User: The target is the MalT-like TPR region domain-containing protein from Thermogemmatispora tikiterensis.

Target sequence: MIAAARTTLEEAFAIRIPERTYYNTKAAAFLSLGWPREAMEILTALMDLPGDEVMTRQHAYSHYLWAQAYADLRLSEAAVPSAQVAAVKMKQIKSRLHLCRLRGLHAQLSQLDGSNLEVIRFGVLLQSEGRSR

Starting minibinder: MTLKEVDELVLLVIEAMGLIDAVEPVSDVEKVLDKIVAHAKKYPVPRKLLQRVVDELKDEVQISGYSEADKKELKRLAQAVLSKVPPYPISN

Modelled complex:
């Protein structure tokens, strides 16, 4: 157990802030600025981080951010595998915010490549609770 | 917006998330939200980035250990960040 000698808020955050949360927040900010290549570099580095099982919500968010970065780079087919992983995980979490993000991502991918069967299947996956197969 | 300005904003967001995760007093979270407002007034933060920050903080509050009354207040305070920072005309 780490000694409790550090009680300042900043030191506690520096030690206790999960690396994935910090990098996800930074990548999301980069995407909001229109810097998808830079966001992709951050997200690629995340694939080597341990402890994904403990941080399922943040792991799902990483896959969404990956898919969003690919979509922003206009790489619609490359975006779909990460989008599908994010959709499965986020339905398990039942987060309305994340589902709204995924629906927005699907709309973006449909605008880029709407006749692509993988993009269509991603859209069906988002609605699977409604008895879609 | 420069990389340094983005990094500073991200650290403030992470500080707020850390306080929320630790169920610290609402007033301590509010102080960090005020720092985010001050940052966004000093450096023109694009509106969609500010919206994403607010959404992420509200999501963190939703899954937190706060009482329902405190969650409601924290979400209100987070949403108020958008109203406290007036929109600037920023070309995309």
């Amino acid at each position: 157990m780490i000694a409790a000698a550090r009680t300042t808020l900043e030191e506690a955050f520096a030690i206790r802030i999960p690396e994935r949360t910090y990098y996800n927040t930074k990548a999301a900010a980069f995407l909001s600025l229109g810097w998808p290549r830079e966001a992709m570099e951050i997200l690629t580095a995340l694939m080597d981080l341990p402890g994904d099982e403990v941080m399922t919500r943040q792991h799902a968010y990483s896959h969404y951010l990956w898919a969003q970065a690919y979509a922003d780079l206009r790489l619609s087919e490359a975006a779909v595998p990460s989008a599908q992983v994010a959709a499965v995980k986020m339905k398990q979490i039942k987060s309305r915010l994340h589902l709204c993000r995924l629906r927005g991502l699907h709309a973006q991918l449909s605008q880029l490549d709407g006749s692509n069967l993988e993009v269509i299947r991603f859209g069906v996956l988002l609605q699977s609770e409604g008895r879609s197969r | 917006m420069t990389l340094k300005e983005v990094d500073e904003l991200v650290l403030l967001v992470i500080e707020a998330m850390g306080l929320i995760d630790a169920v610290e007093p609402v007033s301590d979270v509010e102080k960090v939200l005020d720092k985010i407002v001050a940052h966004a007034k000093k450096y023109p933060v694009p509106r969609k980035l500010l919206q994403r920050v607010v959404d992420e903080l509200k999501d963190e509050v939703q899954i937190s250990g706060y009482s329902e009354a405190d969650k409601k207040e924290l979400k209100r305070l987070a949403q108020a960040v958008l109203s406290k920072v007036p929109p600037y005309p920023i070309s995309n």

All structures and binding outcomes here are computed predictions, not measurements.

Does the variant with R to H at position 52 and D to E at position 59 gain or lose affinity?

Model: It gains predicted affinity and becomes the parent, the design that further changes build on. In binder helix 3, R52 hydrogen-bonds to target S32 and the A28 backbone, but sits near the target's similarly positive R101. H52 instead hydrogen-bonds to target Y61 and R101, and binder E56 gains a salt bridge to R101. Position 59 trades a salt bridge with target R57 for a hydrogen bond to S95. Relieving charge repulsion plausibly helps, though neither change is isolated.

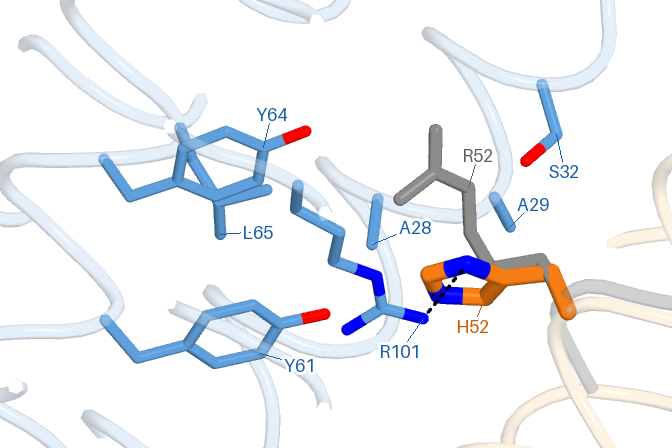
R to H at position 52, with the old side chain gray, the new one orange, and target residues including Y61 and R101 blue. Only one of the repeated predictions is pictured each time, with dashes for its possible hydrogen bonds; the description keeps to bonds found in a majority of the models.

User: Which way does binding move with L to G at position 11?

Model: Neither way, by prediction, so the parent stays. L11 in binder helix 1 rests against target T8, while glycine makes no lasting contact. That contact appears dispensable.

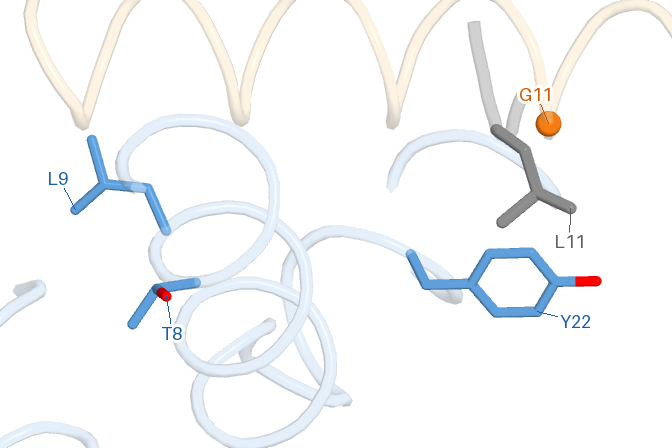
L to G at position 11, beside target T8, L9 and Y22.

User: I'm worried P to W at position 46 might wreck binding. Should I be?

Model: Yes, binding is predicted to worsen sharply. The binder's loop proline touches target L33, and tryptophan reaches A29 as well. Other contacts form, but binder V6 loses target L33 and W35, and binder I14 loses target T25. The bulky ring may unseat helix 1.

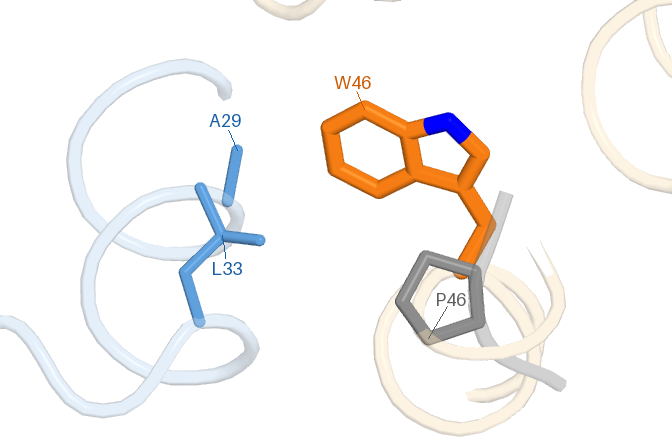
P to W at position 46, beside target A29 and L33.

User: Does D to Y at position 7 tend to improve or spoil binding?

Model: It tends to spoil predicted binding. D7 in binder helix 1 forms a salt bridge with target K26. Tyrosine hydrogen-bonds to that lysine and lies against it and target F30, which apparently does not make up for the missing charge pair.

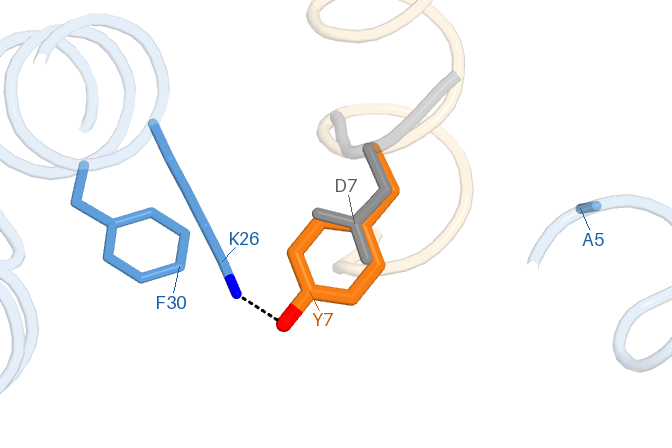
D to Y at position 7, beside target A5, K26 and F30.

User: Is E to F at position 59 something I'd regret ordering?

Model: Probably; modelled binding gets worse. Binder E59 hydrogen-bonds to target S95 and touches L97. Phenylalanine spreads across target R57, S95, L97 and H98 without that bond, and binder I14 loses target T21. This partly polar patch seems to suit an acid better than a ring.

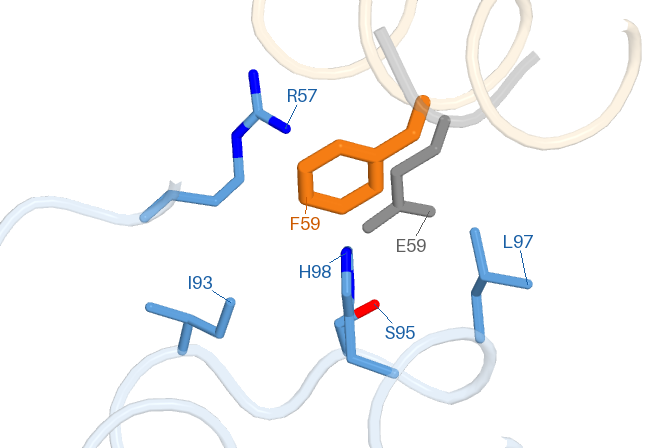
E to F at position 59, beside target R57, S95, L97 and H98.

User: Does D to L at position 7, with E to L at position 56, sacrifice binding strength?

Model: Yes, a great deal of predicted strength is lost. In the parent, D7 pairs with target K26, while E56 pairs with target R101 and hydrogen-bonds to Y61. Leucine can do none of this, which is a likely cause. The variant cannot be placed reliably on the target, so its contacts are unknown, as is each change's share of the loss.

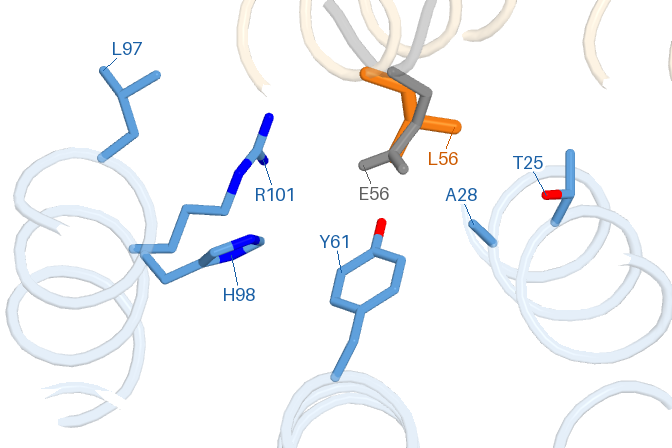
E to L at position 56, beside target Y61, L97 and R101.

User: Is affinity gained or lost with V to F at position 10 and L to Q at position 49?

Model: Predicted affinity is lost, by a wide margin. Binder V10 nestles among target Y22, T25 and K26, and binder L49 lies against target A29, S32 and L33. No trustworthy arrangement emerges for the variant. Crowding at 10, polarity at 49, or both could be responsible.

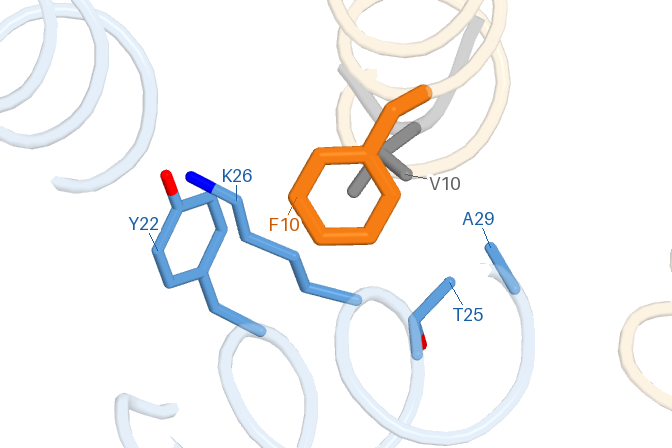
V to F at position 10, beside target Y22, T25, K26 and A29.

User: Which direction does binding take with M to L at position 1 and E to Y at position 56?

Model: Steeply downward, in the prediction. Binder M1 only grazes target W35, while L1 meets target L33. Y56 still touches target Y61 but hydrogen-bonds to T25 instead. The salt bridge to target R101 disappears, as does binder H52's hydrogen bond to it. Releasing R101 may be the cost, though the two changes are not separated.

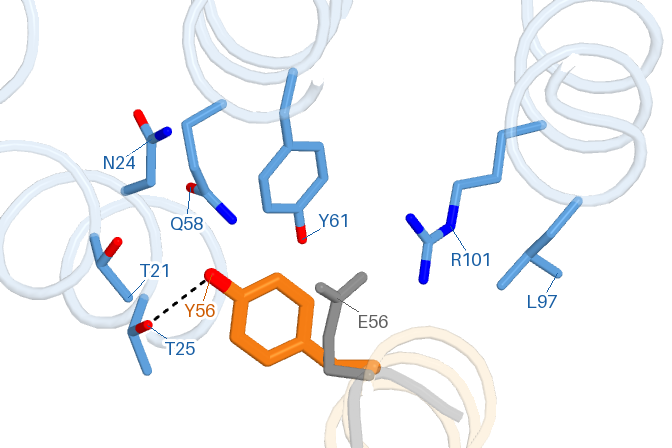
E to Y at position 56, beside target T25, Y61 and R101.

User: Should I worry about V to Q at position 10 together with E to L at position 15?

Model: Yes, binding is predicted to be far worse. Binder E15 merely brushes target I15, whereas V10 sits against the target helix bearing Y22, T25 and K26. The variant's placement is too uncertain to read contacts from. I suspect position 10, since both variants altering it fare badly, but neither alters it alone.

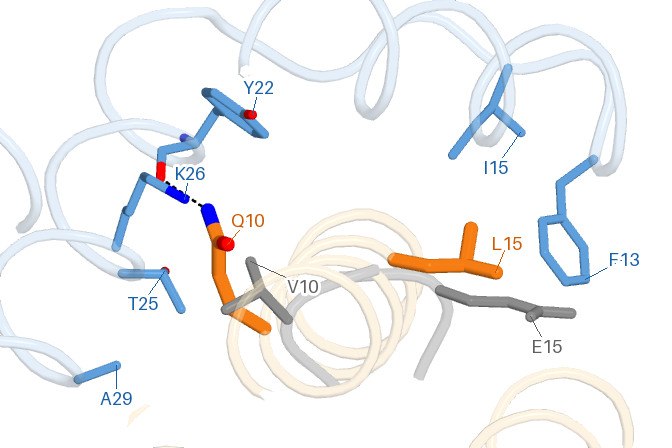
V to Q at position 10 and E to L at position 15, beside target I15, Y22, T25 and K26.

User: Does L to Q at position 49 alone improve or spoil binding?

Model: It badly spoils predicted binding. Glutamine in binder helix 3 keeps leucine's contacts with target A29 and S32 but loses L33. Binder V6 also loses target W35, binder K48 loses target S32, and binder E56 loses its hydrogen bond to target Y61. A polar amide seems ill suited to this greasy patch, and could alone account for the earlier loss alongside F10.

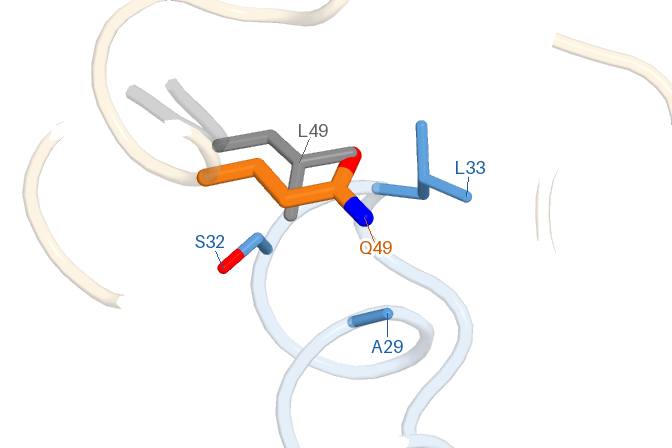
L to Q at position 49, beside target A29, S32 and L33.

User: Would I regret ordering E to D at position 56?

Model: No, predicted binding improves greatly, and this becomes the parent, keeping H52 and E59. Aspartate retains the hydrogen bond to target Y61 and the salt bridge to R101, though it no longer presses against Y61. Binder H52 now also rests on R101 and adds a backbone hydrogen bond with it. The shorter acid may let helix 3 settle more snugly there.

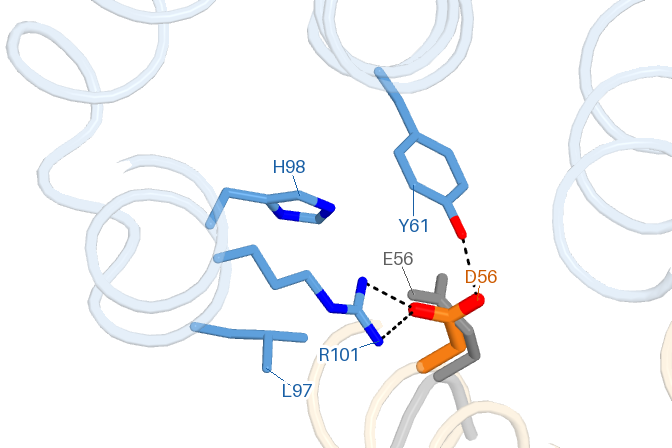
E to D at position 56, beside target Y61, L97, H98 and R101.

User: Does I to L at position 90 sacrifice binding strength?

Model: No, computed strength is about the same, and the parent stays. Neither side chain at this binder loop position keeps hold of the target.

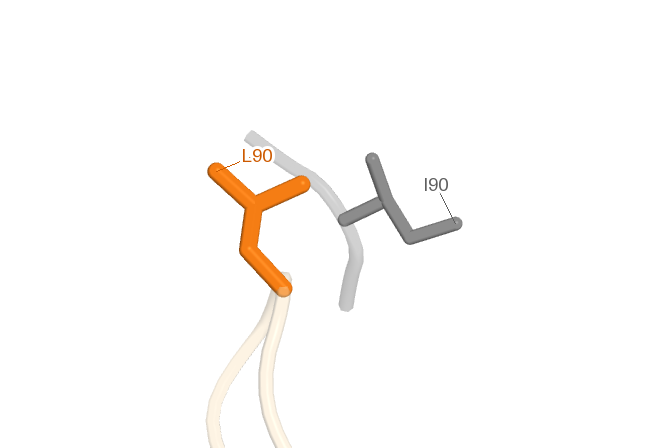
I to L at position 90, with the old binder laid onto the new pose and no target residue near enough to draw.

User: Does D to E at position 7 gain or lose affinity?

Model: Neither; expected affinity is essentially unchanged, so D7 stays. Glutamate preserves the salt bridge with target K26 and also leans against it. Given the tyrosine result, charge seems to matter more here than length.

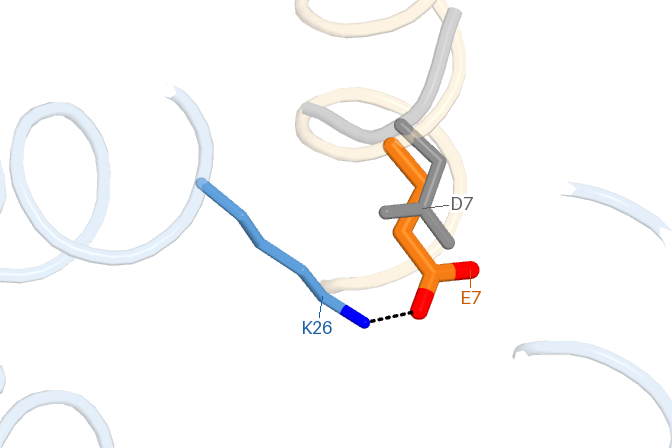
D to E at position 7, beside target K26.

User: For R to Q at position 47, which way does binding shift?

Model: There is no clear predicted shift, and the change is not kept. Although it lies in binder helix 3, neither residue engages the target consistently.

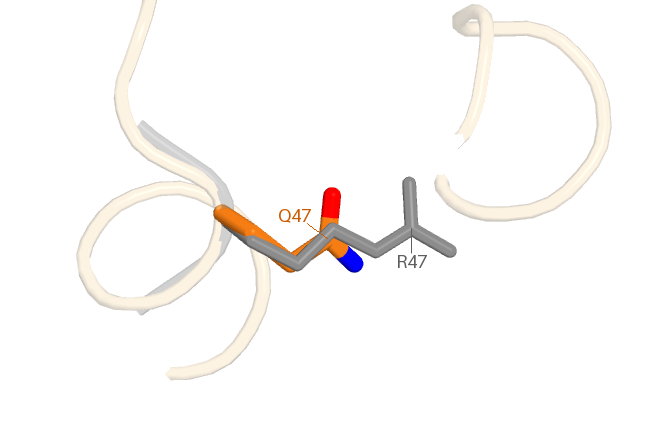
R to Q at position 47, with no target residue near enough to draw.

User: Might M to F at position 17 wreck binding?

Model: No, it seems to leave modelled binding alone, so the parent stands. M17 in binder helix 1 skims target T21 and T25. Phenylalanine sits more fully on T21, with no evident benefit.

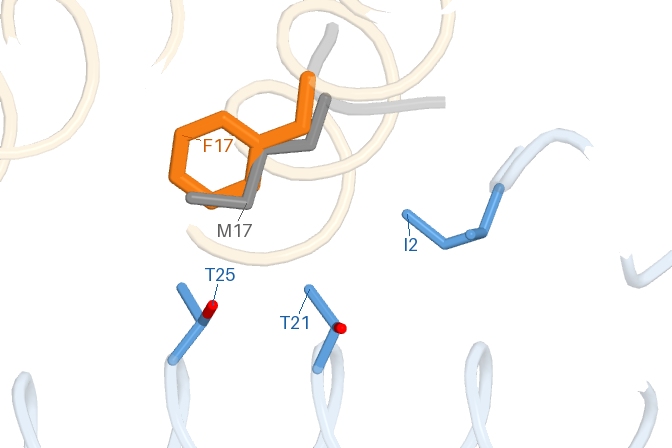
M to F at position 17, beside target I2, T21 and T25.

User: Does L to K at position 3, with H to R at position 52, improve or spoil binding?

Model: It tends to spoil it, as modelled. Binder L3 touches target F30, whereas lysine lies against W35. R52 regains its hydrogen bonds to target S32 and the A28 backbone, but gives up histidine's bonds to Y61 and R101 and returns a positive charge beside R101. This fits the repulsion idea, though K3 may contribute.

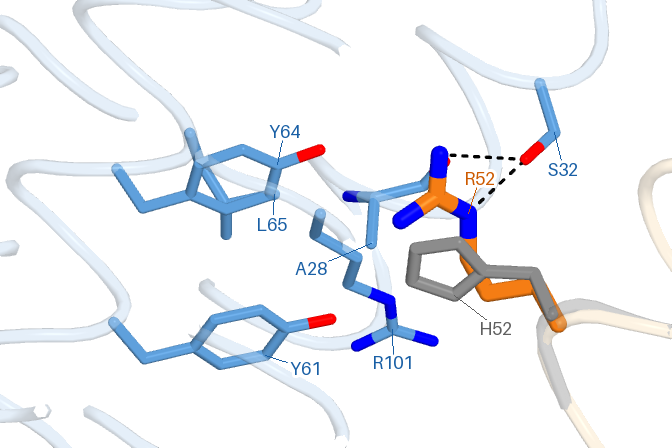
H to R at position 52, beside target A28, S32, Y61 and R101.

User: Which design comes out best, and what does this target want from a binder?

Model: The best carries R to H at position 52, E to D at position 56 and D to E at position 59. It is predicted to bind far better than the start, with a confidently modelled interface.

Its sequence: MTLKEVDELVLLVIEAMGLIDAVEPVSDVEKVLDKIVAHAKKYPVPRKLLQHVVDDLKEEVQISGYSEADKKELKRLAQAVLSKVPPYPISN

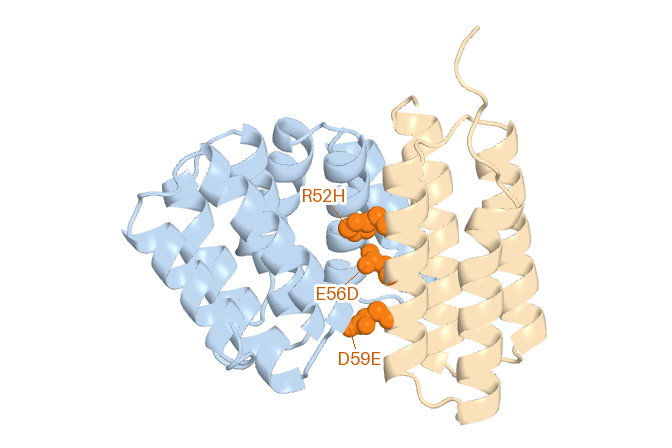
The final complex, with the target pale blue, the binder pale orange, and side chains that differ from the start as orange spheres.

The predictions favor polar partners for target Y61 and R101: a short acid at binder position 56 and, less certainly, histidine over arginine at 52. They favor either acid at 7, facing target K26, and glutamate over phenylalanine at 59, near target S95.

They also favor keeping the hydrophobic contacts around target L33, with leucine at binder position 49 and proline over tryptophan at 46. Compact valine at 10 looks worth keeping, though that evidence comes from paired changes. Binder L3, V6 and I14 extend the nonpolar face, and E60 pairs with target R57, but none is tested alone. The changes at 11, 17, 47 and 90 matter little.

The predictions argue against removing the acids that face target K26 and R101, putting a polar group at 49, and adding large rings merely to touch more of the target.